# Mutating a minibinder against a DUF3658 domain

The target was a DUF3658 domain-containing protein from Pseudomonadota.

Target sequence: MTPADDQDDPPLDADDLRAVAALTEDDLLAIDRAILASSSANWRKVALVVAIAMDAYPDQYYDVPDVFYSQRLRDLVSAGHLEAQGNLYRMRFSEVRLTLAGLDSEA

Starting binder, 78 residues: MSKKELKKKLKELEKLLKELKELKKQLIEVLKAIEEANGGSKDSPESRKNWKIADEKLYEYFKLKREYNKIKREYNRQ

Predicted complex (target, then binder):
């Protein structure tokens, strides 16, 4: 274990915030849908969900950082589409699974 | 960093990311297969070892991609 494993995932920096501010509502919906489609009814590590979700649009959202996907994932937990265990600010040390509402959204 | 140094670092990161992109896809498929075989469990010693290795490499890919994006943005500003 390294000192980096004792810290939360890095926050969005100023350049990240500019890049995500340019995203439209349709972009955000696409990212959210990718996260839900990358989740399952079984517990899954958040880092794995993010990795799969980022591959849904590998060219279109190339400059959207992994930590923005984890932020959207936290919003989906708050909205009741995912349930969570562990510290969601540490994607390697937290897990999610679809709720009933999230299962209805999965394509 | 100077623009020349940024360009050199970008080329290095691009090479690493290209090599790791294929590994990332393989790691995702391995992790999915482990989940399906074990009902989402990571309980066997071999499964936990494979999960840890894959998880660490996956997060390393994320770290390299964050660094690449940061350097690319800085290069483009200069």
């Amino acid at each position: 274990m390294t000192p980096a494993d004792d810290q939360d995932d890095p926050p969005l920096d100023a350049d990240d915030l500019r890049a995500v501010a340019a995203l439209t509502e349709d972009d955000l919906l696409a990212i959210d849908r990718a996260i839900l489609a990358s989740s399952s009814a079984n517990w899954r590590k958040v880092a794995l969900v993010v990795a799969i979700a980022m591959d849904a649009y590998p060219d279109q959202y190339y400059d959207v950082p992994d930590v923005f996907y984890s932020q959207r994932l936290r919003d989906l937990v708050s909205a009741g589409h995912l349930e969570a265990q562990g510290n969601l600010y540490r994607m390697r040390f937290s897990e999610v699974r679809l709720t009933l509402a999230g299962l209805d959204s999965e394509a | 960093m100077s623009k020349k140094e940024l360009k050199k670092k970008l080329k290095e990161l691009e090479k690493l990311l290209k090599e790791l992109k294929e590994l990332k896809k393989q790691l995702i498929e391995v992790l999915k297969a482990i989940e399906e075989a074990n009902g989402g469990s990571k309980d066997s010693p071999e499964s936990r070892k494979n999960w840890k290795i894959a998880d660490e490499k996956l997060y390393e890919y994320f770290k390299l991609k964050r660094e690449y994006n940061k350097i690319k943005r800085e290069y483009n500003r200069q």

Every structure and binding effect described here was computed rather than measured.

## The second helix and its edges

The Tyr59Ile/Phe62Asn variant was predicted to be inconsequential for binding. Binder Tyr59 had hydrogen-bonded to target Asp9 and rested on Met91 and Arg92, while binder Phe62 lay against target Ala47, Val50, Ala51, Met54, Asp66 and Met91. Neither replacement kept a steady contact. The binder shifted and made new contacts through Leu17 and Lys21, which may have compensated. The starting design was kept.

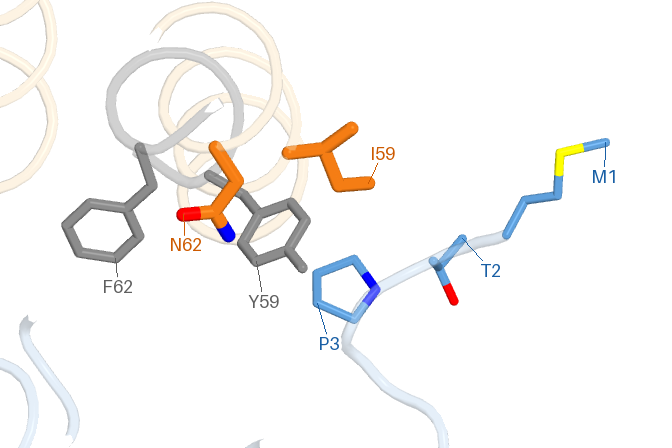
Tyr59Ile/Phe62Asn near target Met1, Thr2 and Pro3, with the old binder laid onto the new pose, old side chains gray, new ones orange and target residues blue. Dashes in these pictures mark polar contacts in a single prediction; the text follows the consensus of the predictions, so the two can differ.

The predicted affinity of Glu35Tyr/Arg77Asn trailed that of the starting design. On the first helix, Tyr35 traded a salt bridge with target Arg44 for packing on Trp43, Arg44, Lys45 and Leu48 and hydrogen bonds to the Lys45 backbone and Glu95. At the end of the second helix, Asn77 gave up arginine's salt bridge with target Asp15. The added packing may not have repaid the lost charge pairs.

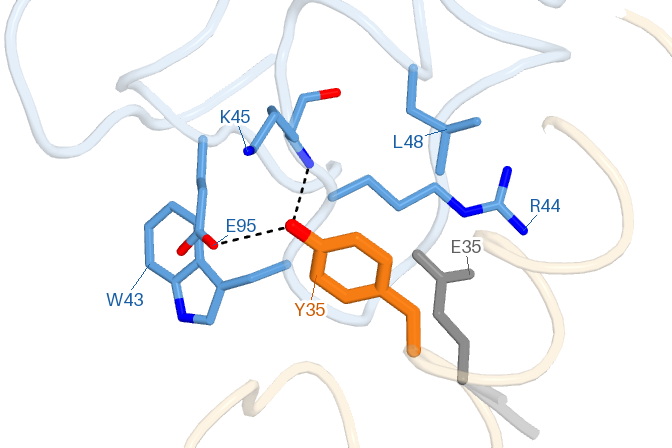
Glu35Tyr with target Trp43, Arg44, Lys45, Leu48 and Glu95.

With Lys24Arg/Arg77Tyr, the complex was predicted to form less readily. Binder Arg24 preserved the salt bridge to target Asp55, but Tyr77 lost the one to Asp15. The binder also moved, pulling its Ile28 off target Leu48 and Ala51. Both variants lacking Arg77 had fared worse, suggesting that its charge was useful, although neither changed it alone.

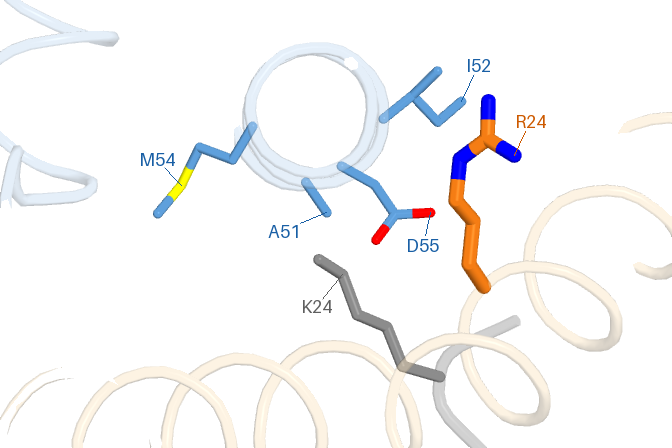
Lys24Arg with target Ala51, Ile52, Met54 and Asp55.

After Lys32Arg/Arg66Lys, the binder was expected to hold the target far more loosely than the starting design did. Binder Lys32 had packed against target Ile52, and binder Arg66 had lain on target Pro10 and formed a salt bridge with Asp66. Both replacements lost steady contact, and the pose shifted, detaching binder Ile28 from target Leu48, Ala51 and Ile52. Preserving charge was apparently not enough at one or both sites.

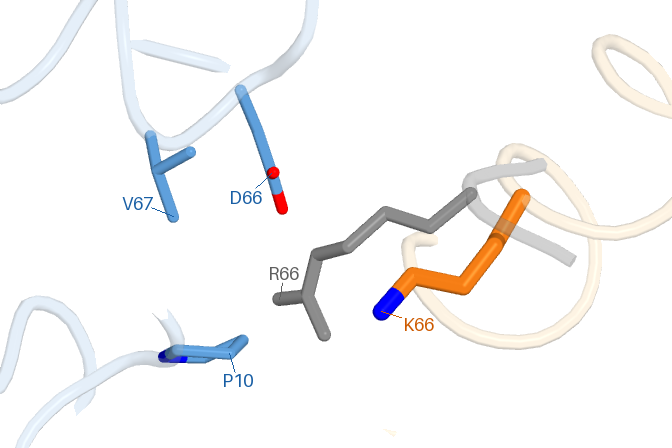
Arg66Lys with target Pro10, Asp66 and Val67.

## Around the target's Arg44, Lys45 and Arg92

The Ser41Lys/Trp51Tyr variant was computed to be beneficial. Binder position 41, in the loop, made no steady contact before or after. The smaller Tyr51 still packed on target Lys45 but no longer reached Leu48. Binder Glu35 gained packing on target Arg44 and binder Glu56 on target Arg92, while binder Lys42 lost its salt bridge to target Glu95. A smaller ring may have let the helices settle better, but neither mutation could be credited alone. Both were carried forward in the best design so far.

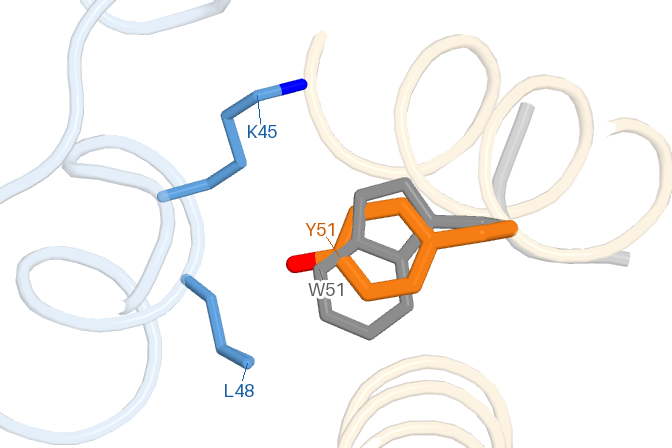
Trp51Tyr with target Lys45 and Leu48.

The predicted affinity of Glu35Ser roughly equaled that of the best design so far, and the mutation was not retained. Serine only grazed target Trp43, Arg44 and Leu48, giving up the salt bridge to Arg44. That pair therefore seemed dispensable, perhaps because water competes well for exposed charges. In hindsight, its loss was an unlikely explanation for the Glu35Tyr/Arg77Asn result.

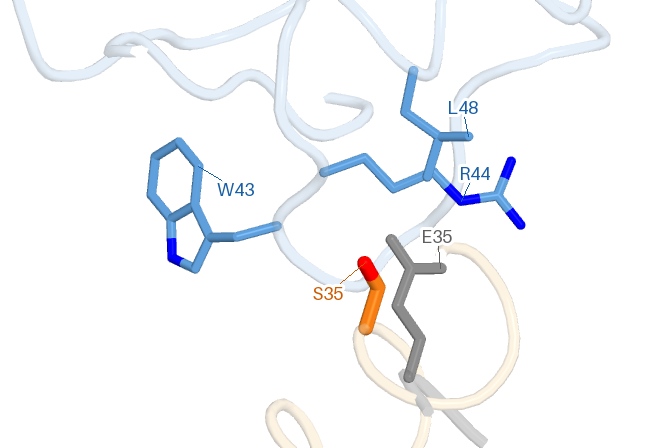
Glu35Ser with target Trp43, Arg44 and Leu48.

Upon Tyr59Asp/Arg66Val, the complex was predicted to form far less readily. No reliable pose emerged, so the new contacts were unknown. Aspartate would put a negative charge where binder Tyr59 had met target Asp9, and valine could not replace binder Arg66's salt bridge to target Asp66. Either might have hurt, though the earlier Ile59 variant suggested that losing tyrosine was not always costly.

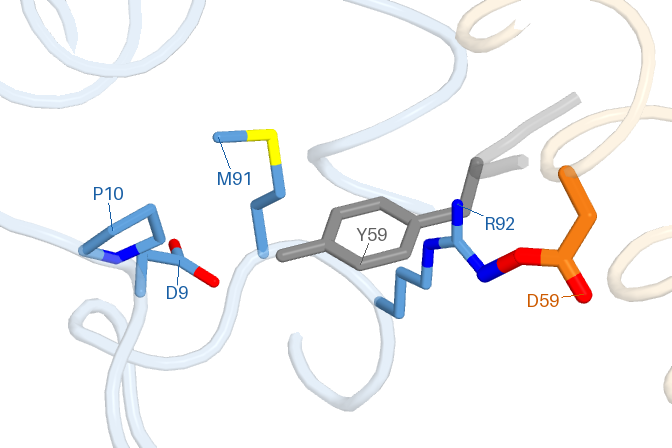
Tyr59Asp with target Asp9, Pro10, Met91 and Arg92.

## The target's Tyr62 loop and Leu48 helix

After Lys65Ala, the modelled binder held on more loosely than the best design so far. Binder Lys65 had packed on target Tyr62 and hydrogen-bonded to its backbone, whereas alanine made no steady contact. Lysine's hydrocarbon stem and amino tip probably both served this loop, and a methyl group could reach neither ring nor backbone.

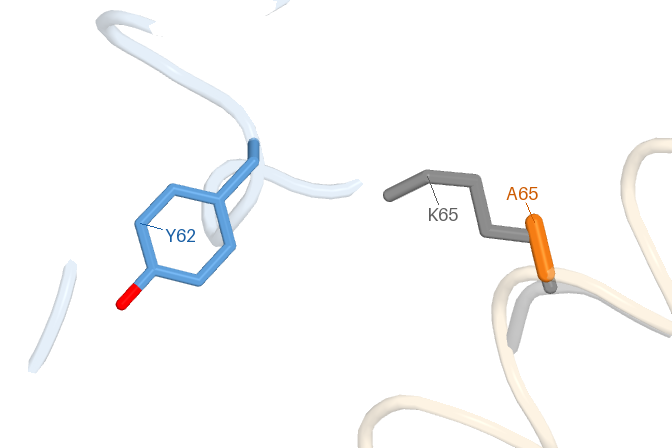
Lys65Ala with target Tyr62.

The Tyr51Phe variant was inconsequential in the prediction, so tyrosine stayed. The binder's phenylalanine packed against target Lys45 just as tyrosine had. The ring, which suits the hydrocarbon part of a lysine, appeared sufficient without its hydroxyl.

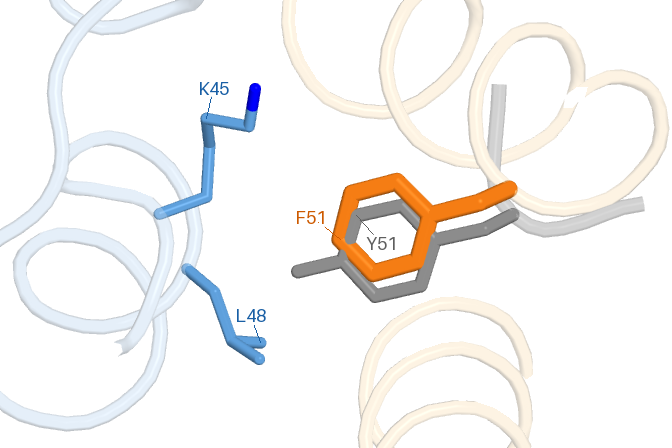
Tyr51Phe with target Lys45 and Leu48.

The computed affinity of Leu31His fell far below that of the best design so far. Histidine still touched target Leu48, but farther along the first helix, binder Lys32 lost its packing on target Ile52 and binder Glu35 on target Arg44. A flat, polar ring was probably a poor partner for the target's leucine, even though the contact survived.

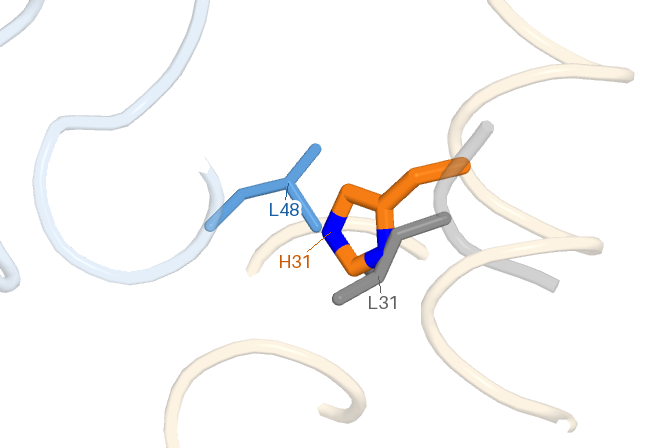
Leu31His with target Leu48.

With Leu58Arg/Asn69Gln, the complex was expected to form far less readily. Binder Leu58 had packed on target Ala51, while binder Asn69 had only brushed target Tyr62 and Asp63. The variant could not be placed with confidence. A long, charged side chain facing a nonpolar surface seemed the likelier cause, although the mutations were not separated.

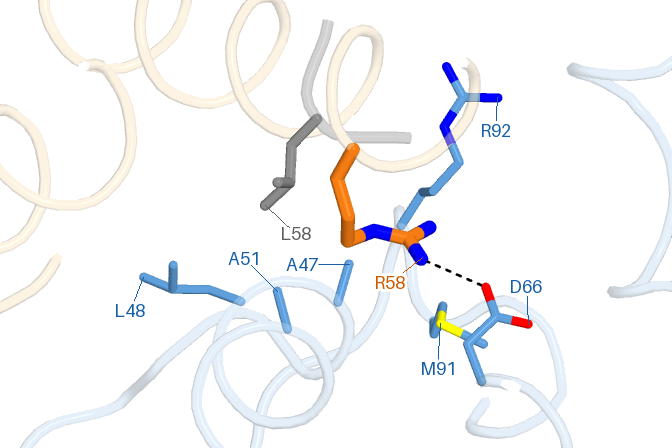
Leu58Arg with target Ala47, Leu48, Ala51, Asp66, Met91 and Arg92.

After Leu58Trp, the binder's predicted hold was far looser than that of the best design so far. Again there was no trustworthy pose. This single mutation showed that being hydrophobic was not sufficient at binder position 58: the space against target Ala51 probably accommodated leucine but not a bulky double ring.

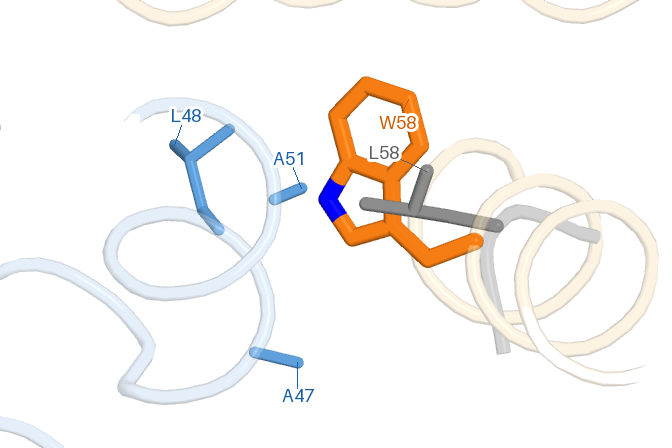
Leu58Trp with target Ala47, Leu48 and Ala51.

## The face opposite the target's Arg92

The Glu56Ala variant was predicted to be inconsequential and was not kept. Binder Glu56 had packed on target Arg92 and formed a salt bridge with it, while alanine scarcely reached it. The neighboring binder Asp55 had also paired with Arg92, which may have made the glutamate redundant.

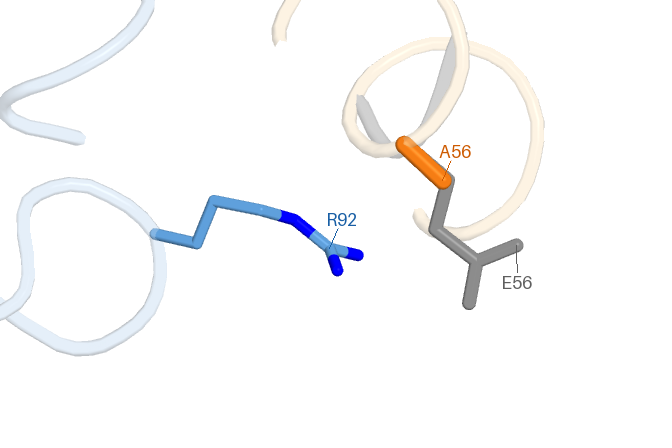
Glu56Ala with target Arg92.

The modelled affinity of Asp55Glu/Leu58Gln trailed far behind that of the best design so far. Binder Glu55 lost aspartate's salt bridge to target Arg92, and binder Gln58 left target Ala51 for Ala47 and Arg92. The pose shifted, and binder Ile28 and Lys32 came off target Ile52. The mutations' effects could not be separated, but the result fitted a preference for a medium-sized, nonpolar residue at position 58.

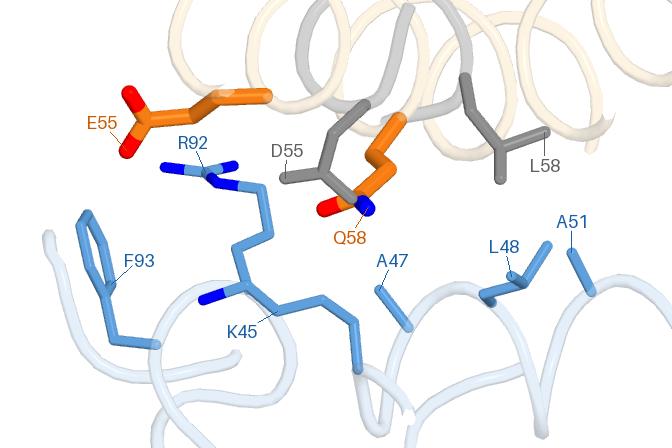
Asp55Glu/Leu58Gln with target Lys45, Ala47, Leu48, Ala51, Arg92 and Phe93.

## The far end of the second helix

Upon Arg73Asn, the complex was predicted to form more readily. Binder Arg73 had packed on target Asp15, formed a salt bridge with Asp16 and hydrogen-bonded to the Asp63 backbone. Asparagine kept only the packing on Asp15, so the contacts did not explain the gain. A short, neutral residue may have eased crowding among the binder's positive side chains. Arg73Asn joined the best design so far.

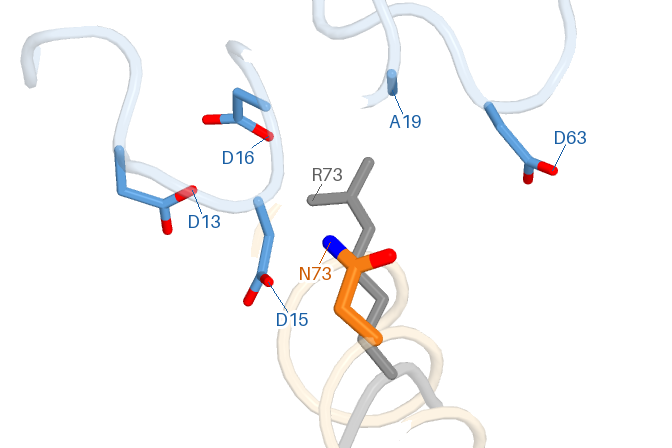
Arg73Asn with target Asp13, Asp15, Asp16, Ala19 and Asp63.

After Lys65Arg, the binder was predicted to hold on more loosely than the best design so far. Arginine kept the packing and backbone hydrogen bond with target Tyr62 and also reached Met54, while binder Asn69 gained a hydrogen bond to the same backbone. These additions left the decline unexplained. Since alanine had also done worse, lysine's length and slim tip may have fitted best.

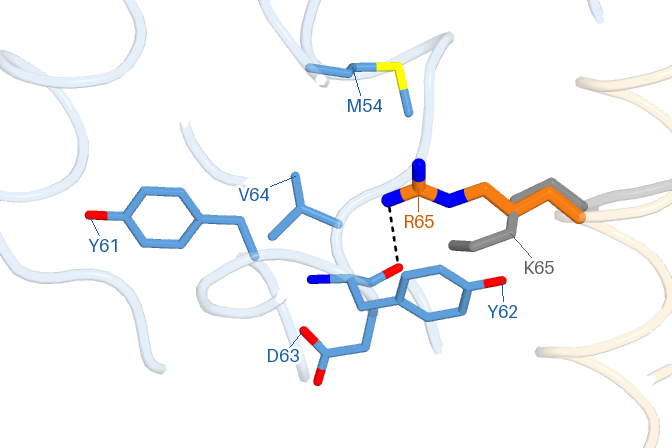
Lys65Arg with target Met54, Tyr61, Tyr62, Asp63 and Val64.

## The whole interface

The best design overall carried Ser41Lys/Trp51Tyr/Arg73Asn. It was predicted to bind far better than the starting design, with a confidently modelled interface.

Final binder: MSKKELKKKLKELEKLLKELKELKKQLIEVLKAIEEANGGKKDSPESRKNYKIADEKLYEYFKLKREYNKIKNEYNRQ

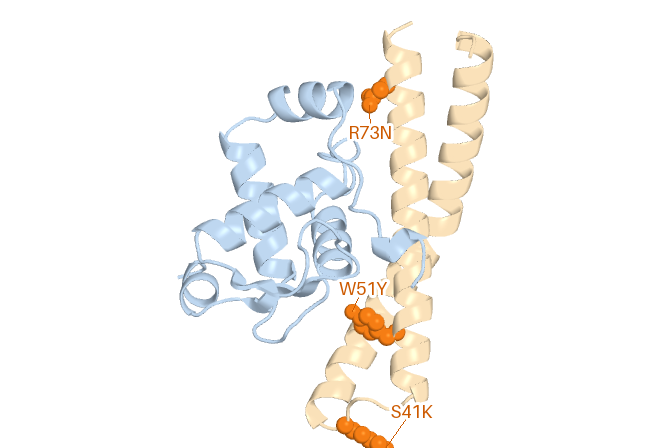
The final complex, with the target pale blue, the binder pale orange and the side chains that differ from the start as orange spheres.

The predictions favored aliphatic side chains against the target's Leu48, Ala51 and Ile52, supplied by binder Ile28, Leu31 and Leu58. The clearest substitutions to avoid were histidine at 31 and tryptophan at 58, with arginine and glutamine at 58 also suspect. Binder Tyr59 and Phe62 covered the surface around target Met91, although a shifted pose did about as well without them. Tyrosine and phenylalanine served equally at binder position 51.

Around this core, the predictions favored lysine at binder position 65 against the target's Tyr62 loop, and asparagine over arginine at 73. Paired mutations gave weaker support for keeping binder Lys32 against target Ile52, and binder Asp55, Arg66 and Arg77 opposite target Arg92, Asp66 and Asp15, respectively. The salt bridges from binder Glu35 and Glu56 appeared optional. Neither added contacts nor preserved charge guaranteed better predicted binding, so the models favored keeping the nonpolar core snug and choosing the surrounding residues for fit as well as charge.